The target is a DUF2141 domain-containing protein from Burkholderiales genera incertae sedis.

Target sequence: MNPGLTLRTLAPTLLLLSFGHVVQAQVCAQVEVQGLTIGQGMLMIASYADEASFRKSPVATLKVEPTTETLQVQVCGFTGRAAAFTIYQDLNGNGTLDTNPFGVPIEPWGASGKPSALAPPTWGTTQVPLDGSTVVVKLIK

Starting nanobody, numbered sequentially along the chain: EVQLVESGGGVVQPGGSLRLSCVASRITIDYYSMAWYRQTPGNQRDWLATIDFLGFINYADSVKGRFTVSRDNAKNTVYLQMNSLRPEDTALYYCRDNSYDYWGQGTLVTVSS

Predicted complex (target, then binder):
Amino acid sequence: MNPGLTLRTLAPTLLLLSFGHVVQAQVCAQVEVQGLTIGQGMLMIASYADEASFRKSPVATLKVEPTTETLQVQVCGFTGRAAAFTIYQDLNGNGTLDTNPFGVPIEPWGASGKPSALAPPTWGTTQVPLDGSTVVVKLIK
Amino acid sequence: EVQLVESGGGVVQPGGSLRLSCVASRITIDYYSMAWYRQTPGNQRDWLATIDFLGFINYADSVKGRFTVSRDNAKNTVYLQMNSLRPEDTALYYCRDNSYDYWGQGTLVTVSS
């Protein structure tokens, strides 16, 4: 008489817990956005995990109401040690960053790290460590 | 002078896929909002998708979920990946510098059985 559980006794079922399933802890960043125009449009935030994805494939995109001139926003979904953030305030609510005919933004925008008003952000100028410190982004108008 | 050159168009059956390319010269696409449009005979150009210089991406409702825009700054190239193509997607496809009035000459996509 075979024991009840036949051939499933072994861990085949327990395999479930197993080893094919890797749960990676996700890291969050605290982002402080400064220089918002209160009550107009929405604050649009994109975040990036590496140079290859920078300004191409965000890890997360958030839309937040600008209720104060300075907001704290939590952004999650990171698994590495660095991130970059680009931000604009979509004043007219059309879902895009508006520019003048020369390609210069006419809506407030910013980036993490060491942004320049004279050049678009690059991964090198924008990346910041995910070390628990607050990431400050001041919007350029 | 700025040039935008589209390629990758062709004939495909319904449900098929195509990848369009737009190679830019005399501008660095990294600095600009770039967009895809399409046009059928006798109609205005219809906006399809935009990728802006901060990396935000937007799609027209008619293509959302089927089309994906991307760019490769090292090749100065914008892509449009078109999946689940329908006969209604038959058109001349253009890329554009959305910030200034530069257009390519277009690449033809025909979806037919």

Every structure and binding outcome here is predicted by computation, not measured.

Problem: What's the predicted effect of Y32Q, in the binder's CDR1, on binding?

Solution: Neutral. Neither the aromatic tyrosine nor the smaller, polar glutamine yields a reliable model of the complex, so there are no contacts to compare. The starting design remains the parent, the best so far.

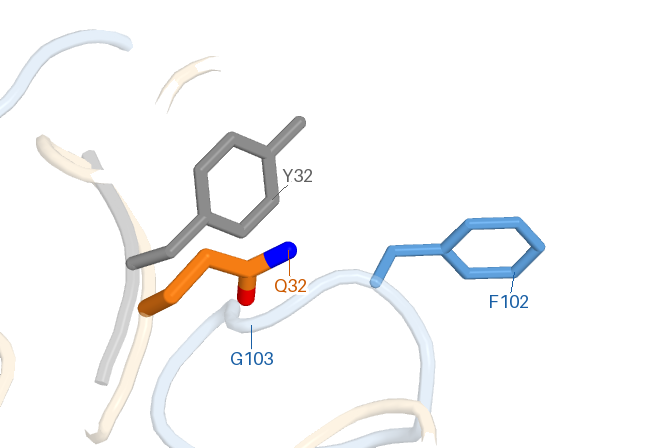
Y32Q near target F102 and G103, with the old side chain gray, the new one orange and target residues blue. Throughout, dashed lines are the polar contacts of just the one model drawn; only those that persist from model to model count as bonds in the text.

Problem: Is the expected effect of Y100W, in CDR3, on affinity positive, negative, or null?

Solution: Null. With a larger ring here, the binder's placement is still uncertain. Y100 stays.

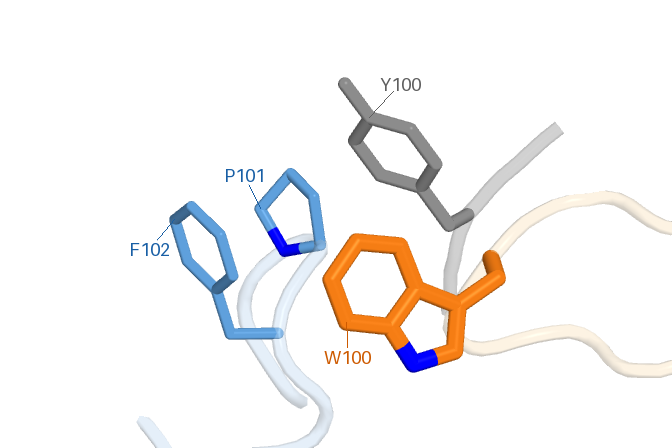
Y100W with target P101 and F102.

Problem: Give a verdict on G55N, in CDR2: tighter, looser, or same predicted binding?

Solution: Looser. Asparagine adds a polar side chain and restricts the backbone, but neither design docks convincingly, so contacts cannot explain the drop. G55 stays.

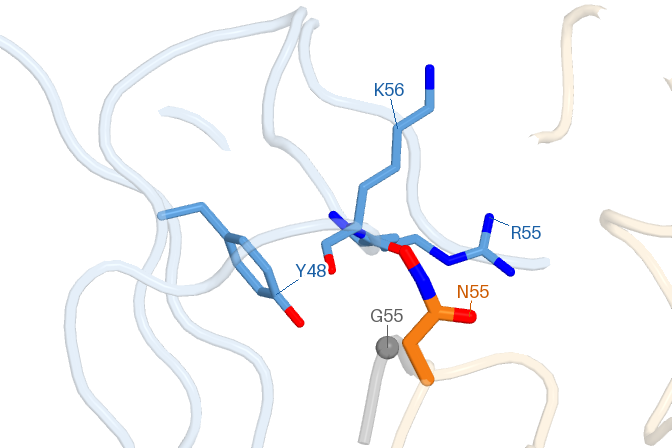
G55N with target Y48, R55 and K56.

Problem: How is D30R, in CDR1, predicted to affect binding?

Solution: Negatively. The edit turns a negative charge positive, though without a trustworthy pose we cannot tie the loss to any contact. D30 stays.

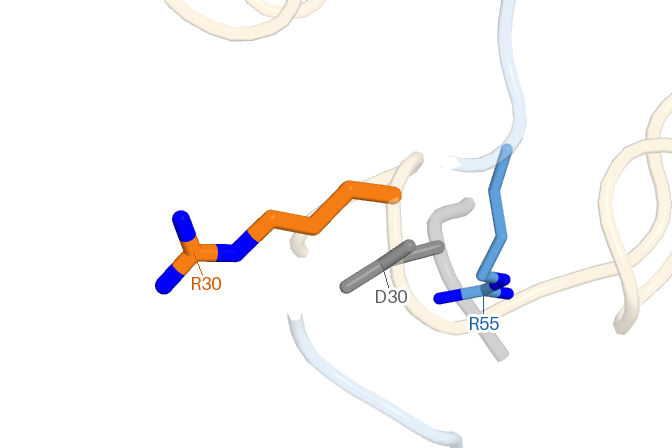
D30R beside target R55.

Problem: Is the computed effect of N58K, in CDR2, on affinity positive, negative, or null?

Solution: Positive. A credible complex emerges, in which K58 hydrogen-bonds to the backbone of target N94 and rests against target G95. Lysine's length may let it reach this loop where asparagine cannot. This variant becomes the parent.

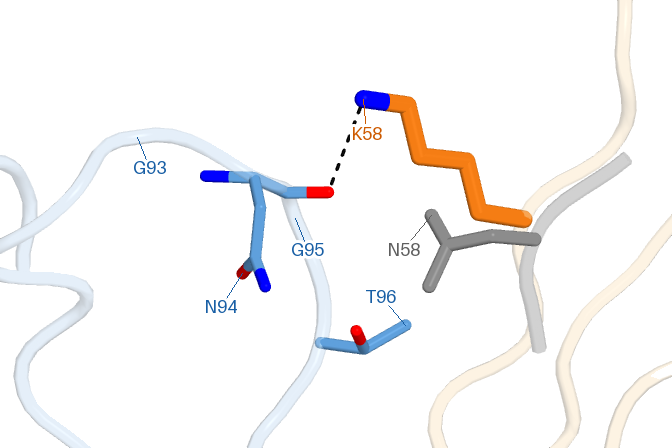
N58K with target G93, N94, G95 and T96.

Problem: What's the verdict on Y32Q/G55E/Y100L, touching every CDR: tighter, looser, or same predicted binding?

Solution: Much looser. In the parent, binder Y32 and Y100 each hydrogen-bond to the backbone of target P101, Y32 lies against target G103, and binder G55 grazes target Y48 and R55. The variant has no dependable pose. Losing the rings may strip support from the P101 loop, but the edits cannot be judged separately. None is kept.

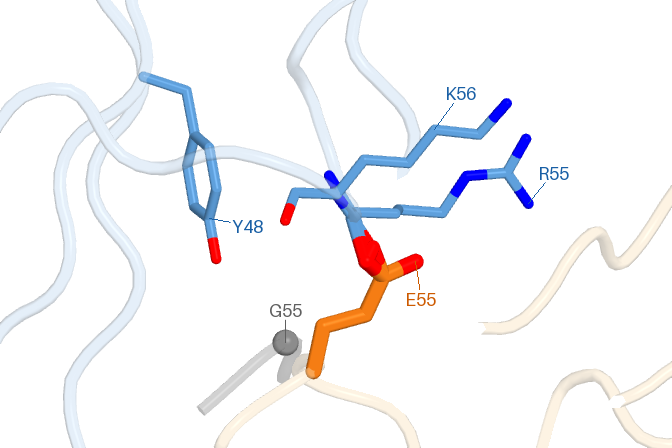
G55E with target Y48, R55 and K56.

Problem: What's the modelled effect of Y100R, in CDR3, on binding?

Solution: Neutral. Like tyrosine, arginine leans on target P101 and hydrogen-bonds to its backbone, so its long side chain seems an adequate substitute. Elsewhere, hydrogen bonds from binder Y31 to target T99 and from binder S33 to target L97 disappear, at no evident net cost. The parent keeps Y100.

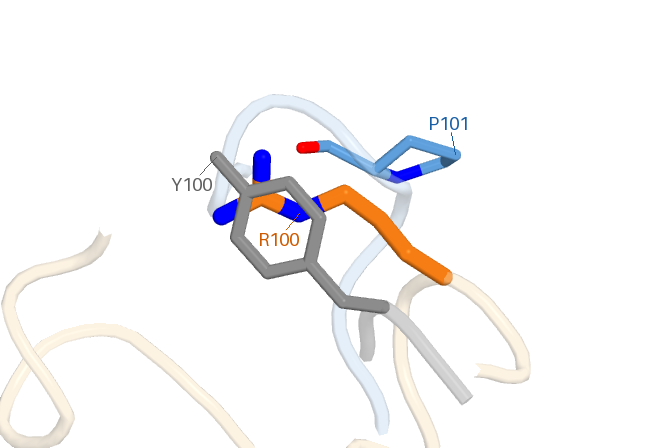
Y100R beside target P101.

Problem: Is the predicted effect of L54F/G55T, in CDR2, on affinity positive, negative, or null?

Solution: Strongly negative. The parent's L54 nestles among target T86, Y88, L97, W109 and P121, its backbone hydrogen-bonding to target Y48 and T86. With more bulk at both 54 and 55, the model no longer settles on a pose. Crowding is plausible, but either edit could be responsible. Both are dropped.

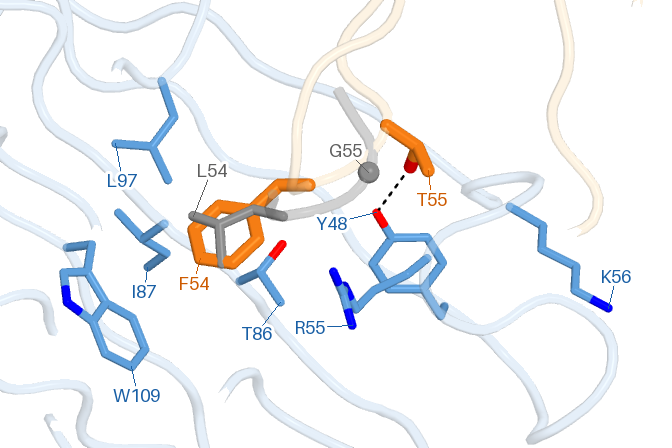
L54F/G55T with target Y48, R55, K56, T86, L97 and W109.

Problem: Give a verdict on I51V/D52F, also in CDR2: is binding expected to be tighter, looser, or the same?

Solution: Much looser. Binder I51 only brushes target R55, whereas binder D52 sits against target T96 and L97 and hydrogen-bonds to the L97 backbone. The variant cannot be placed reliably. Phenylalanine's bulky ring cannot hydrogen-bond, which makes it the likelier culprit, though it is not tested alone. The parent stands.

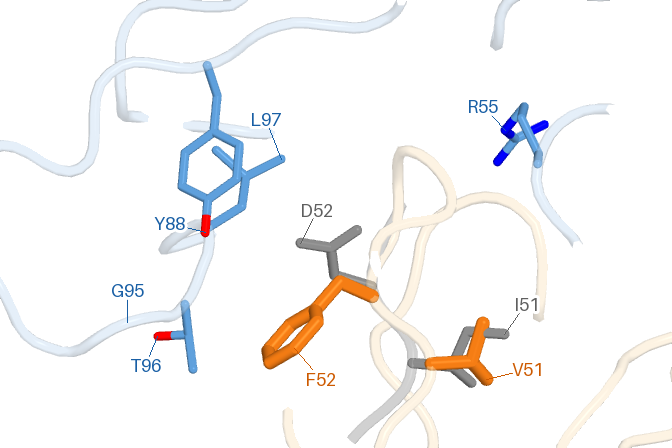
I51V/D52F with target R55, Y88, T96 and L97.

Problem: What does G55T alone do to predicted binding?

Solution: Weakens it, and greatly. Glycine makes little contact with target Y48 and R55, yet replacing it leaves the docking uncertain. In this parent, the loop may not readily accommodate a branched side chain. G55 stays.

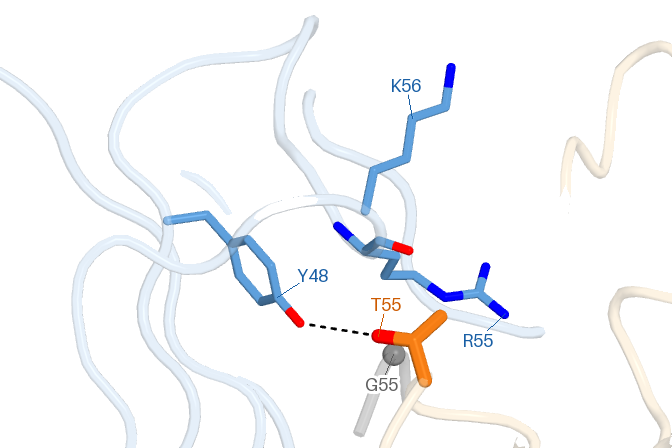
G55T with target Y48, R55 and K56.

Problem: Is the computed effect of Y32V/S99Q, in CDR1 and CDR3, on affinity positive, negative, or null?

Solution: Strongly negative. Binder Y32 engages target P101 and G103, while binder S99 hydrogen-bonds to both backbone and side chain of target T99. No convincing complex survives. Valine lacks tyrosine's reach and hydroxyl, and glutamine may be too long to replace serine, so either could hurt. Neither is kept.

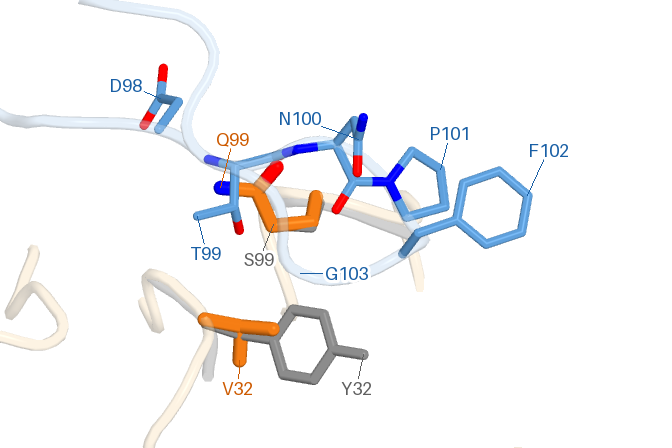
Y32V/S99Q laid onto the parent's pose, with target T99, P101, F102 and G103.

Problem: Give a verdict on Y31M/G55T/Y100R, spanning the CDRs: tighter, looser, or same predicted binding?

Solution: Much tighter. Flexible, nonpolar M31 keeps the backbone hydrogen bond to target T99 and the contact with target P120, and adds target P105. Binder T55 hydrogen-bonds to target Y48 and presses against target R55 and K56. Binder R100 still touches target P101, without the hydrogen bond.

The wider interface shifts too. Binder framework residue D72 gains a salt bridge with target K56, and binder Y32 a hydrogen bond to the target G103 backbone, while binder L54 and K58 lose theirs to target T86 and N94. Since G55T alone hurts and Y100R alone is neutral, the gain presumably comes from Y31M or from the combination. All three edits enter the parent.

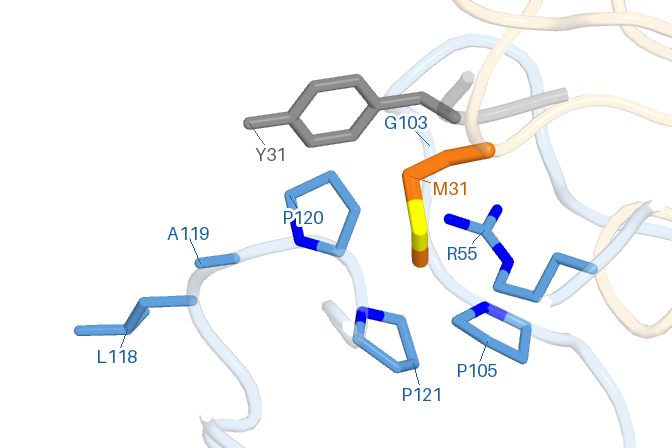
Y31M with target G103, P105, P120 and P121.

Problem: What's the expected effect of D52T/F53L, in CDR2, on binding?

Solution: Negative, by a wide margin. Besides D52's hold on the target L97 backbone, the parent has F53 spread across target L97, T99, P105 and W109. The variant lacks a reliable pose. Another design without D52 has now fared poorly, hinting that the aspartate matters, but F53L may contribute. Both edits are discarded.

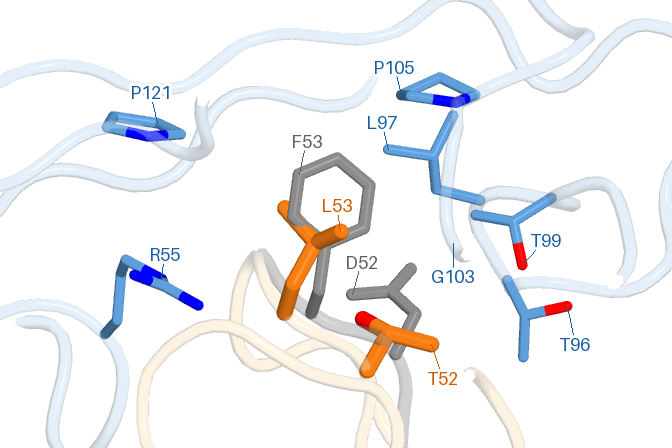
D52T/F53L with target R55, T96, L97, T99 and P105.

Problem: Is the predicted effect of T50G/F53N, in the same loop, on affinity positive, negative, or null?

Solution: Strongly negative. Glycine removes the binder side chain that touches target T96, and asparagine puts a polar amide where F53 meets a largely nonpolar patch. Either could explain why the model cannot position this variant with confidence. The parent is unchanged.

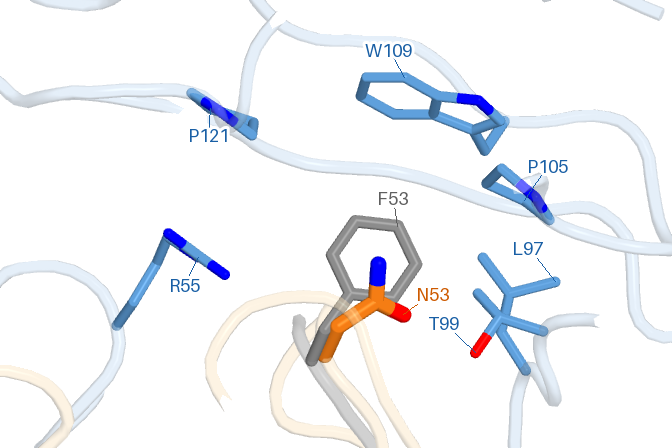
F53N laid onto the parent's pose, with target L97, T99, P105 and W109.

Problem: What's the verdict on L54F alone: tighter, looser, or same modelled binding?

Solution: Much looser. F54 keeps leucine's backbone hydrogen bond to target Y48 and its contacts with target T86, L97 and W109, and even adds target I87. Binder M31 and Y32 gain contacts too, but binder F53 loses target W109. The adjacent rings may compete for space, though the contacts alone hardly explain so large a fall. L54 stays.

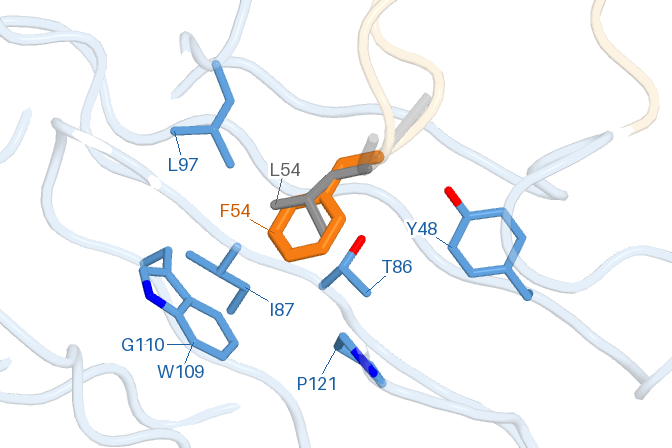
L54F with target Y48, T86, I87, L97 and W109.

Problem: What's the predicted effect of R100Y, restoring the original CDR3, on binding?

Solution: Negative, and strongly so. Tyrosine regains its hydrogen bond to the target P101 backbone, but binder Y32 loses its packing against that proline and its hydrogen bond to target G103. With M31 and T55 present, arginine apparently lets Y32 sit better, although the swap makes little difference without them. R100 stays.

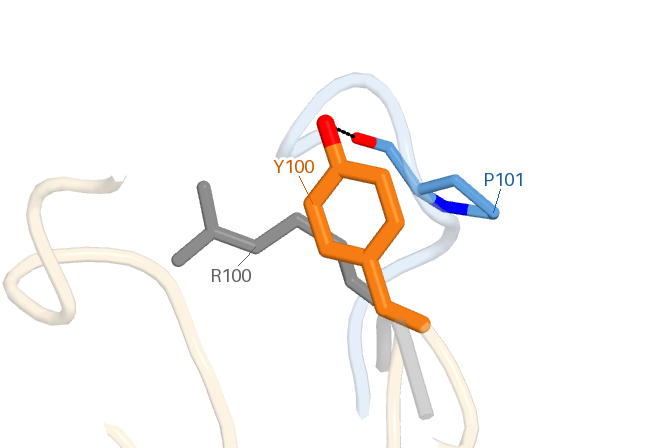
R100Y beside target P101.

Problem: Is the computed effect of F53I/L54F, in CDR2, on affinity positive, negative, or null?

Solution: Positive. The smaller I53 keeps the backbone hydrogen bond to target R55 and touches target L97 and T99, giving up target P105 and W109. F54 retains leucine's contacts and adds target R55, I87 and P121. Binder D52 gains a hydrogen bond to target Y88, while binder D30 slips off target P120. Since L54F alone hurts, shrinking position 53 probably makes room for the ring. Both edits are kept.

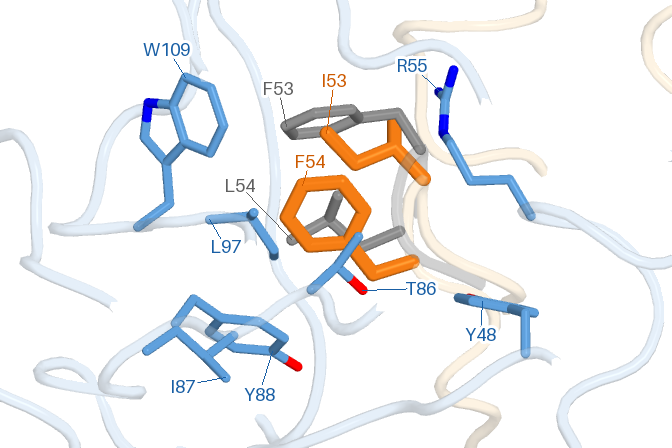
F53I/L54F with target Y48, R55, T86, I87, Y88, L97 and W109.

This last variant, Y31M/F53I/L54F/G55T/N58K/Y100R relative to the start, is the best overall, with a confidently modelled interface and far better predicted binding.

Final sequence: EVQLVESGGGVVQPGGSLRLSCVASRITIDMYSMAWYRQTPGNQRDWLATIDIFTFIKYADSVKGRFTVSRDNAKNTVYLQMNSLRPEDTALYYCRDNSRDYWGQGTLVTVSS

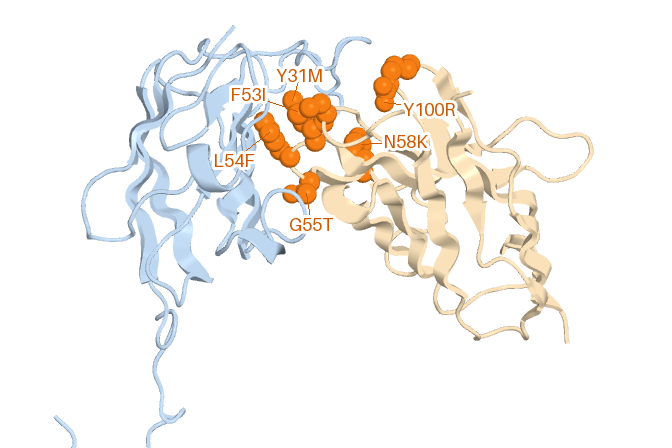
The final complex, target pale blue and binder pale orange, with side chains that differ from the start as orange spheres.

What does this target want from a binder? The predictions favor a nonpolar CDR2 core, with binder F54 against target I87, L97 and W109, a smaller I53 beside it, and F56 over target M44, I45, A46 and Y88. Polar groups surround that core: binder D52 bonds to target Y88 and the L97 backbone, T55 to target Y48, and D72 to target K56, while the long K58 reaches target G95 and T96.

Along the target loop from L97 to P105, they favor backbone hydrogen bonds from binder Y32 and the small, polar S33 and S99, with flexible M31 among target P105, P120 and P121, and R100 against target P101. Binder S33, F56 and D72 are never varied, so their roles rest on modelled contacts alone.

The predictions argue against phenylalanine at both binder positions 53 and 54, T55 without its accompanying edits, and a return to Y100 once M31 and T55 are present. Replacing binder D52 or Y32 in the docked designs also looks risky, though that evidence comes only from combined edits.